Mutations in a minibinder against a Parabacteroides DUF5017 domain-containing protein

The target was a DUF5017 domain-containing protein from Parabacteroides.

Target sequence: MNQTFYYLLLFSFIFCMGSCDKEDLILISPGGNEKVIEVKMYDVGLKFYLQNEQGEPATTFKEGENFSICCSIENFRETEFLMYDHFPPDEIGKVYKSDGTFVGVADGFPINWVDIPSIYYPGRSNIGVFPWIRDDINEQHPLPPGNYYIGFTFRFDLSNTKDEYYKNAITDEMKFRIYFTVE

Starting binder sequence: MIIIARQGENRFYIIFRKDGKSFLIYVEMTEEQLEELEQAQRENPAPTVEEFLDVLRSLGITDFTVEEQ

Co-folded model of the target and the binder:
Amino acid sequence: MNQTFYYLLLFSFIFCMGSCDKEDLILISPGGNEKVIEVKMYDVGLKFYLQNEQGEPATTFKEGENFSICCSIENFRETEFLMYDHFPPDEIGKVYKSDGTFVGVADGFPINWVDIPSIYYPGRSNIGVFPWIRDDINEQHPLPPGNYYIGFTFRFDLSNTKDEYYKNAITDEMKFRIYFTVE
Amino acid sequence: MIIIARQGENRFYIIFRKDGKSFLIYVEMTEEQLEELEQAQRENPAPTVEEFLDVLRSLGITDFTVEEQ
């Protein structure tokens, strides 16, 4: 083996080791006690949960019971920030079996979005409530008993901020997932 | 970057990321301590996890465990 080949192998190994990222997912575990994902990062608050027919956060539903996918963003910053895609993202409306099998998209989740960045001004909250079954759409059916999840990736751009504290978040993203059960 | 995720009434999961390093901090604190921590980080962001932990201690938050990723 010549000297050049040896150096190329070392170089490749070093780059691979330097690119790992270990923490991108916040979740509600199967059988866990938490019902609501509530996070704050760089003065941006996010809530993500499912609610039952009584409007209460829940991760266990009876067979035949409807549920809604709920999310909100609150901007506690002094400046606006951008979402490149609409919020909530399309991912949030998709339900999967725990093994990853795609089940469908919630009736309450819009099919078509305008492809324009969303701007979140200081103090504003946005709340989305997307029923799994919506009578005026009626394309979805009650989920069979089983184990499921929903989730999405939250991405934002803080490059338009004056504050050094917030500038360091301009490239970050965070993934969220909620496991739930139908009995 | 710090991300504060609520895990219970007084229990939180904090991710501290800086310069390619990540630390997981499981912490118990009151709402008042949470508000004080957030204000402290807004005014003077801790440059290292060690300084971040010192901020926790300065606020009377001593019930925590740290895990490096």
């Amino acid at each position: 083996m010549n000297q050049t080949f040896y150096y190329l192998l070392l170089f490749s190994f070093i780059f691979c080791m330097g690119s790992c990222d270990k923490e991108d997912l916040i979740l509600i575990s199967p059988g866990g006690n938490e019902k609501v994902i509530e996070v704050k990062m760089y003065d941006v608050g996010l809530k993500f949960y499912l609610q039952n027919e009584q409007g209460e956060p829940a991760t266990t539903f009876k067979e035949g019971e409807n549920f809604s996918i709920c999310c909100s963003i609150e901007n506690f910053r002094e400046t606006e920030f951008l979402m490149y895609d609409h919020f909530p993202p399309d991912e949030i409306g998709k339900v999967y079996k725990s093994d990853g099998t795609f089940v469908g998209v919630a009736d309450g989740f819009p099919i078509n979005w305008v492809d324009i960045p969303s701007i979140y001004y200081p103090g504003r909250s946005n709340i989305g409530v997307f029923p799994w079954i919506r009578d005026d759409i009626n394309e979805q059916h009650p989920l069979p008993p089983g184990n499921y999840y929903i989730g999405f990736t939250f991405r934002f751009d803080l490059s338009n901020t004056k504050d050094e504290y917030y500038k360091n978040a301009i490239t970050d993203e965070m993934k969220f997932r909620i496991y739930f059960t139908v009995e | 970057m710090i991300i504060i995720a609520r895990q219970g009434e007084n229990r939180f999961y904090i991710i501290f990321r800086k310069d390619g390093k990540s630390f997981l901090i499981y912490v118990e604190m009151t709402e008042e301590q949470l508000e004080e921590l957030e204000q402290a980080q807004r005014e003077n962001p801790a440059p290292t996890v060690e300084e971040f932990l010192d901020v926790l201690r300065s606020l009377g938050i001593t019930d925590f465990t740290v895990e490096e990723q």

All structures and binding effects described here were predicted by computation, and none was measured.

Mutant 1. G8K put a long, positively charged side chain into a loop of the starting binder, the initial parent sequence. That binder could not be placed reliably on the target, so Gly8 had no known partners. The mutant ranked worse. Its position was also uncertain, leaving no contacts to explain the decline.

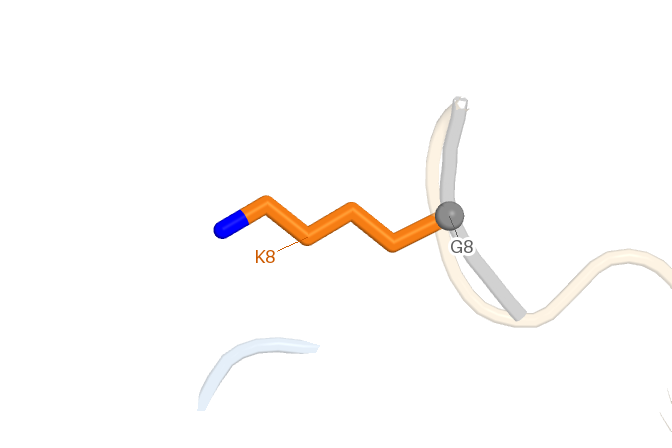
G8K is shown with the old side chain in gray and the new one in orange; target residues, blue in these close-ups, are too distant to appear here. In every panel, a dashed line is a polar contact in that particular model; a bond that most other predictions lack is treated as absent in the text.

Mutant 2. E38I replaced an acidic residue in the binder's first helix with a branched hydrophobic one. No target contact could be assigned to binder Glu38. The mutation was predicted to be harmful. The binding mode stayed unresolved, and although isoleucine suits a helix less well than glutamate, that is only a possible cause.

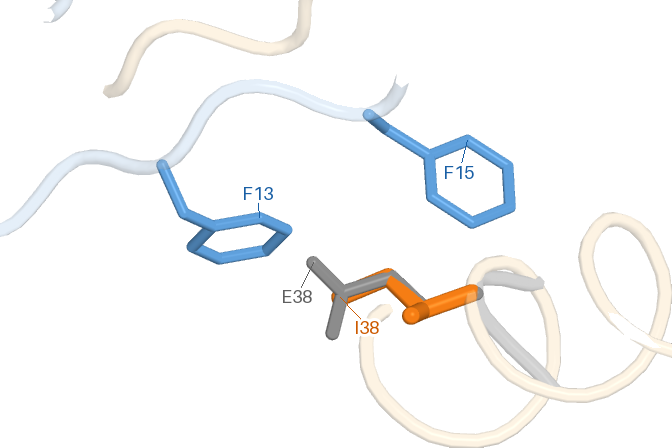
E38I is shown with target Phe13 and Phe15.

Mutant 3. A5N exchanged the methyl group of Ala5, in the binder's first strand and without established partners, for a polar amide. It was predicted to be harmless, ranking about level with the parent sequence, which was retained. Asn5 did not give the binder a definite place on the target.

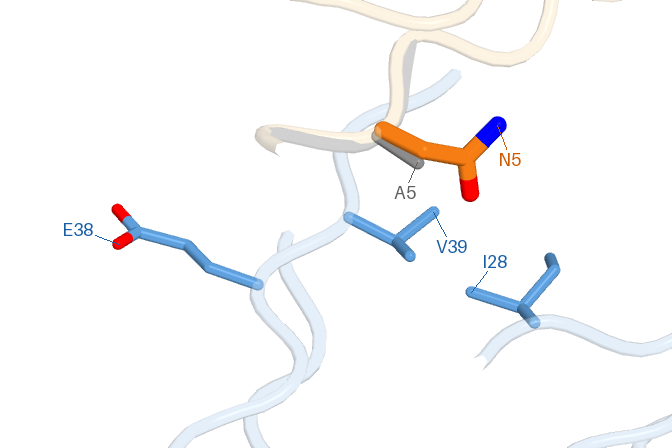
A5N is shown with target Ile28, Glu38 and Val39.

Mutant 4. E38L returned to binder Glu38, whose partners were still unknown, with leucine. This mutant ranked worse and had no dependable placement. Leucine is well suited to helices, so the shared loss of charge seemed a better explanation for both position 38 results than helix preference, though no contacts could confirm it.

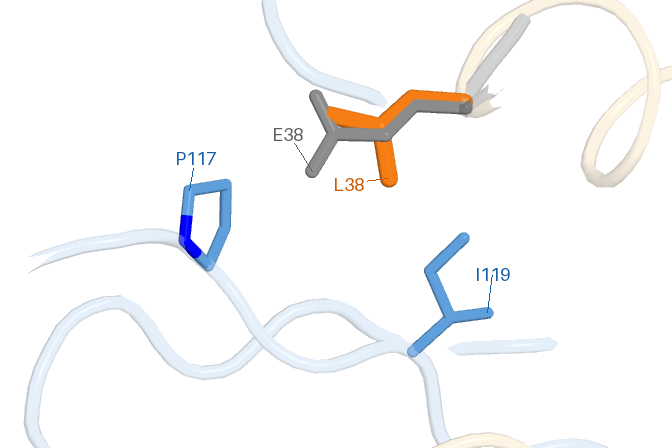
E38L is shown with target Pro117 and Ile119.

Mutant 5. L24K introduced a charge in the binder's third strand, where Leu24 had no identifiable target contact. Weaker binding was predicted. The complex remained ill defined, so it was unclear whether the loss of the hydrophobic side chain affected the interface or the binder's own fold.

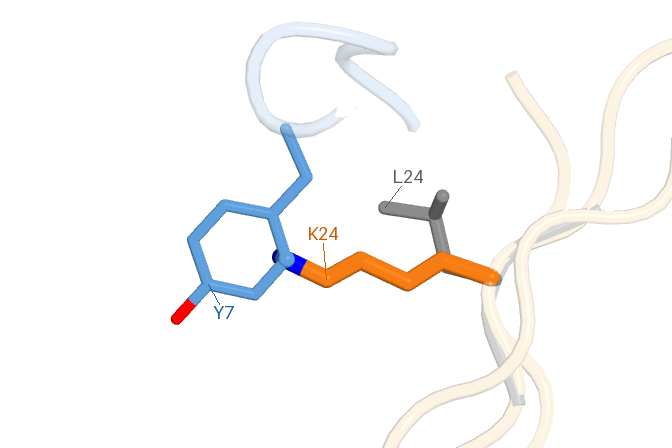
L24K is shown with target Tyr7.

Mutant 6. A5Y placed a large aromatic ring on the first strand, at the alanine that still lacked known partners. The mutant ranked worse than the parent sequence. Tyrosine may have been too bulky where the smaller asparagine was tolerated, but without a trustworthy model of the complex this was conjecture.

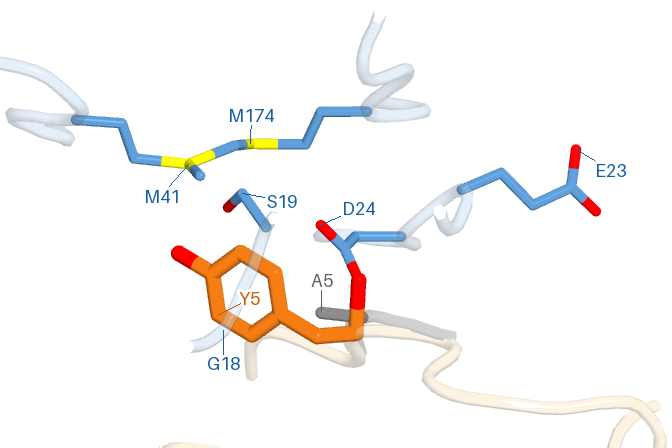
A5Y is shown with target residues including Glu23, Asp24, Met41 and Met174.

Mutant 7. R42L removed a positive charge from the binder's first helix, where Arg42 had no assignable contacts. The prediction was that this would be harmful. Leu42 gained no reliable contacts, so the cause was unclear, but it was another case in which a hydrophobic replacement for a charge on this helix ranked worse.

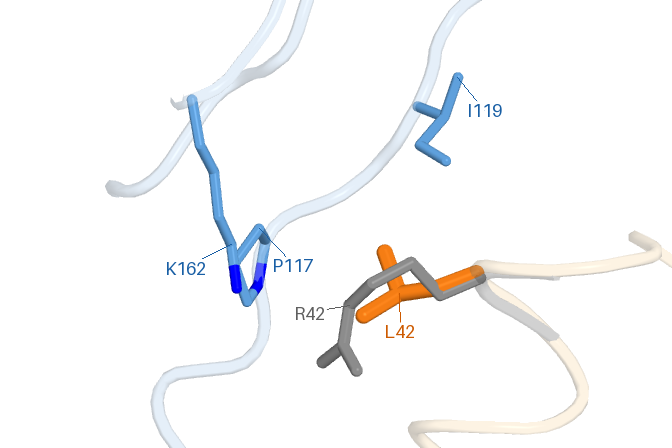
R42L is shown with target Pro117, Ile119 and Lys162.

Mutant 8. M1Q swapped the thioether of Met1, at the start of the binder's first strand, for an amide on a side chain of similar length. Met1 had no established partners. The mutant was predicted to bind far more tightly and became the parent sequence. The binder now had a well-defined position, with Gln1 lying against target Thr171 and Asp172 and hydrogen bonding to both the backbone and the side chain of Asp172. A methionine side chain cannot donate such bonds, so they probably helped fix the end of the strand against this polar loop.

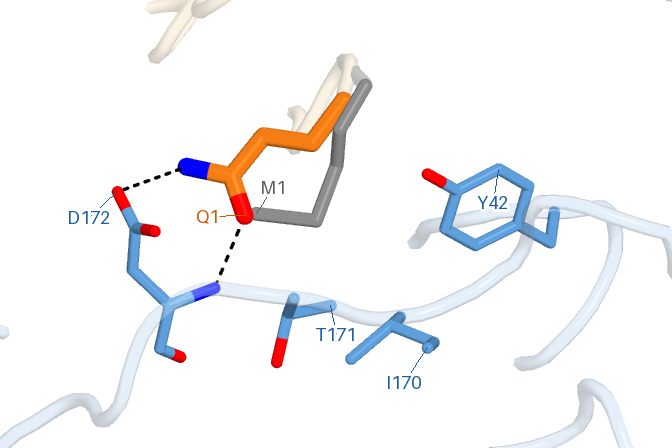
M1Q is shown with target Tyr42, Ile170, Thr171 and Asp172.

Mutant 9. E38L was applied to the parent sequence carrying Gln1, in which binder Glu38 rested against target Lys40 and formed a salt bridge with it. The mutant ranked far worse and could no longer be positioned with confidence. Leucine cannot pair with the lysine's charge, which was the likely cost and was consistent with the earlier results for both hydrophobic replacements.

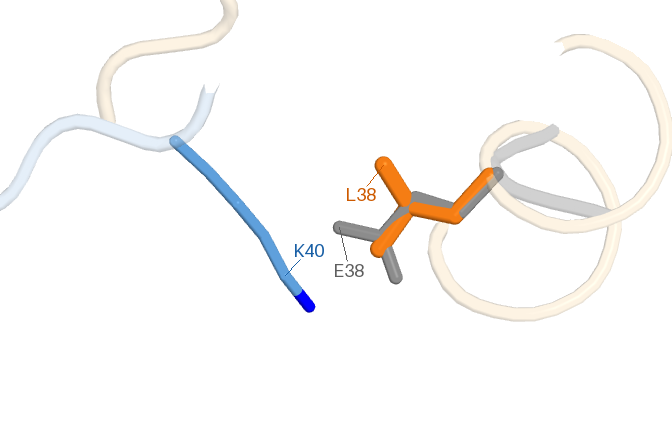
E38L is shown with target Lys40.

Mutant 10. Q7W put a large indole in the loop after the binder's first strand. Gln7 had been hydrogen bonded to the backbone of target Ser29 and in contact with Gly31. The mutation was predicted to be very harmful, and the defined binding mode disappeared. A rigid tryptophan probably could not reproduce the reach and hydrogen bonding of a flexible glutamine beside this target loop.

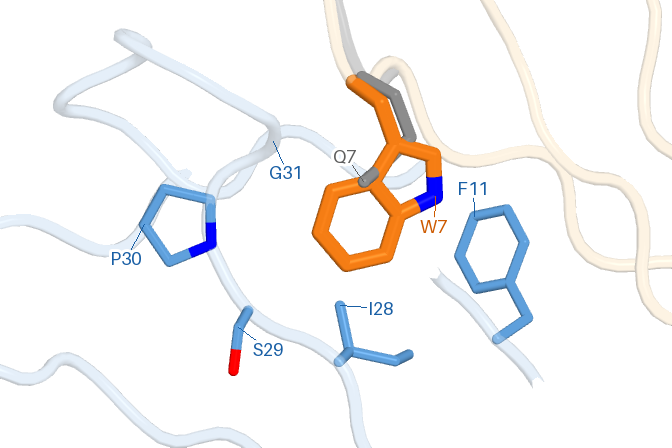
Q7W is shown with target Phe11, Ile28, Ser29, Pro30 and Gly31.

Mutant 11. A5V modestly enlarged binder Ala5, which only grazed target Glu38 and Val39. Tighter binding was predicted, and the mutation joined M1Q in the parent sequence. Val5 nestled against target Ile28 and Val39, although binder Gln7 lost its packing with Gly31. Valine favors strands and probably filled a hydrophobic space that alanine left open. Polar asparagine and bulky tyrosine would be less suited to such a space, though both were tested before the binder had a defined position.

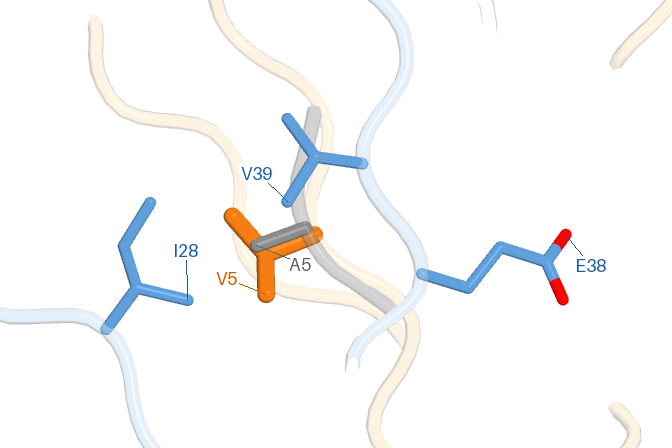
A5V is shown with target Ile28, Glu38 and Val39.

Mutant 12. S22R added a long, positively charged side chain to the binder's third strand, where Ser22 made no persistent contact with the target. This mutant was predicted to bind much more weakly, and its placement became uncertain. The contacts did not explain the result, since serine had none to lose. Crowding or an effect on the binder's fold was possible.

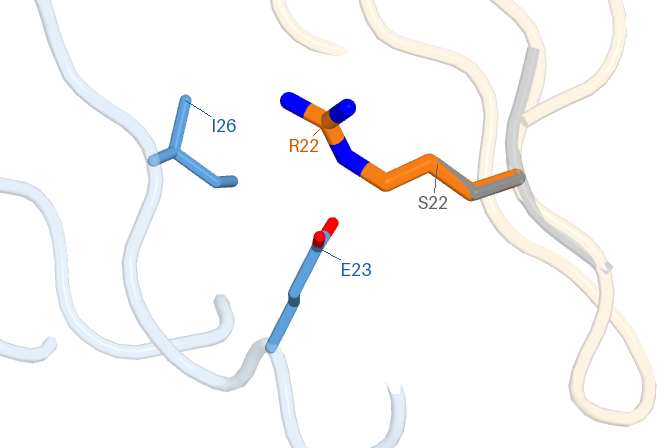
S22R is shown with target Glu23 and Ile26.

Mutant 13. Q1M restored the original methionine while retaining Val5. Gln1 had packed against target Thr171 and Asp172 and hydrogen bonded to the latter. The mutant ranked far worse. Met1 touched target Tyr42 and Thr171 without those hydrogen bonds, and the binder shifted: Val5 left target Ile28 for Ile26, while binder Arg17 gained packing and a salt bridge with target Asp24. The new contacts evidently did not compensate, supporting the inference that the Gln1 amide held the strand in place.

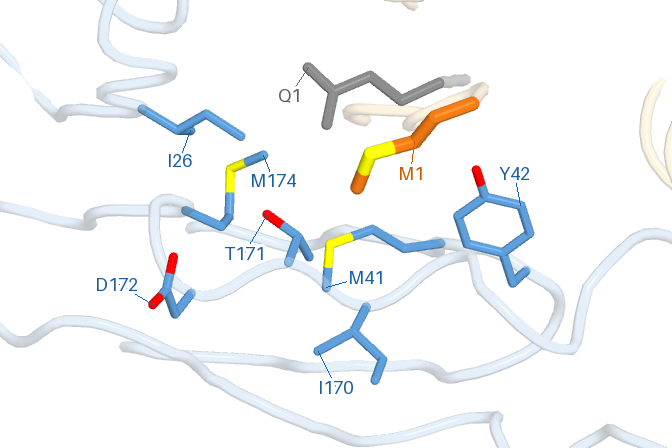
Q1M is shown with target residues including Met41, Tyr42, Thr171 and Asp172.

Mutant 14. Q7S shortened the side chain of binder Gln7 while keeping it polar. In this parent sequence, Gln7 only brushed target Ser29, Pro30, Gly31 and Glu34. The change was predicted to be strongly harmful, and no reliable placement remained. Such light contacts did not account well for so large a loss. With tryptophan also ranking far worse, the position may have needed glutamine's combination of length, flexibility and polarity.

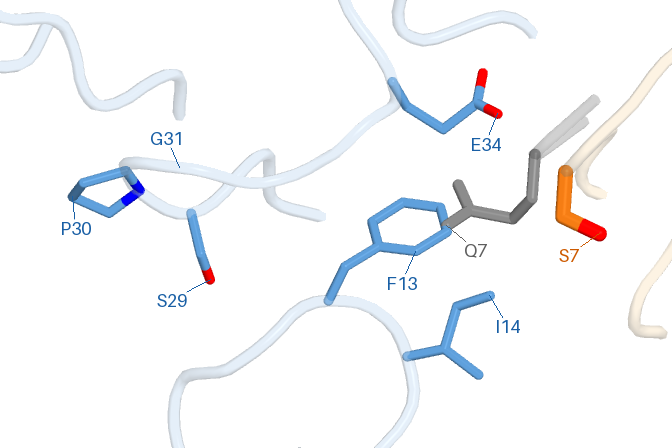
Q7S is shown with target residues including Ser29, Pro30, Gly31 and Glu34.

Mutant 15. R17K kept the positive charge at a position in the binder's second strand but made the side chain smaller. Arg17 had leaned on target Ile26 and formed a salt bridge with Asp172. The mutation was predicted to be helpful and was carried forward. Lys17 preserved the salt bridge and packed against Asp172 instead of Ile26. The binder shifted, and Gln7 regained its contact with target Gly31. Lysine may have allowed a better overall fit, but the local change and the shift could not be separated.

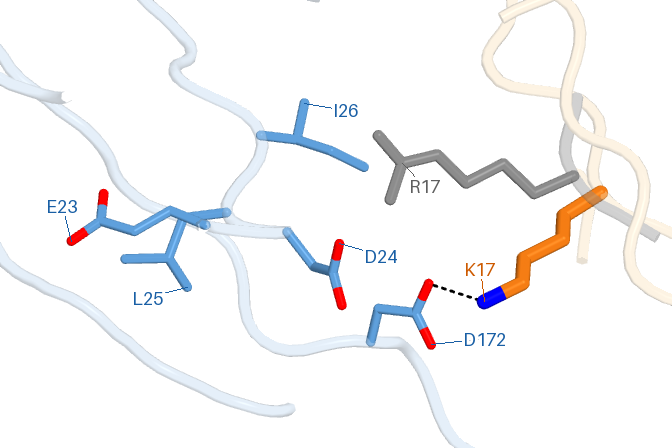
R17K is shown with target Glu23, Asp24, Leu25, Ile26 and Asp172.

The best design was M1Q/A5V/R17K, which ranked far better than the starting binder and had a confidently predicted interface.

Final binder sequence: QIIIVRQGENRFYIIFKKDGKSFLIYVEMTEEQLEELEQAQRENPAPTVEEFLDVLRSLGITDFTVEEQ

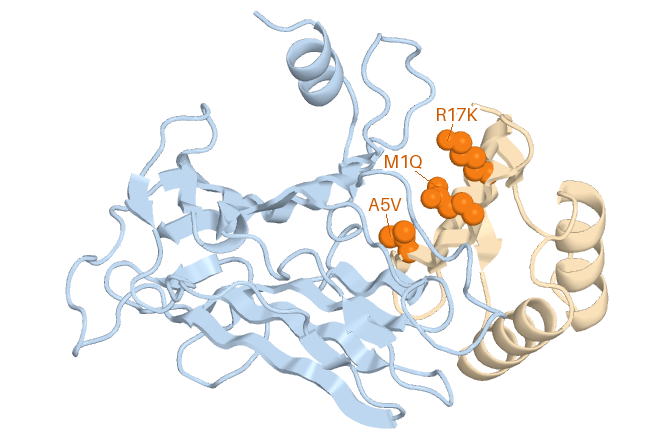
The whole final complex is shown with the target in pale blue, the binder in pale orange and the side chains that differ from the start as orange spheres.

Overall, the predictions favored a binder whose first strand paired with the target's strand, through backbone hydrogen bonds from binder Ile4 to target Lys40 and from binder Arg6 to target Glu38. Polar side chains flanked this pairing. Gln1 hydrogen bonded to target Asp172 and had the clearest support, since it was tested in both directions, while Gln7 reached the backbone of target Ser29. Between them, a compact hydrophobic residue was preferred at position 5, against target Ile28 and Val39. Binder Ile3 packed against target Met41, Thr171 and Met174, and binder Ile15 against target Ile26, although neither binder residue was varied.

The modelled interface also matched the target's charges. Binder Lys17, preferred over arginine, paired with target Asp172, and binder Glu38 with target Lys40. Binder Arg6, which was not varied, paired with target Glu38. Binder Arg42 formed a salt bridge with target Asp43 and, like binder Pro45, lay against target Tyr165.

The predictions argued most strongly against methionine at binder position 1, tryptophan or serine at 7, arginine at 22 and a hydrophobic residue at 38. Tyrosine at 5, lysine at 8 or 24 and leucine at 42 were also disfavored, but only in a binder that had no defined position on the target.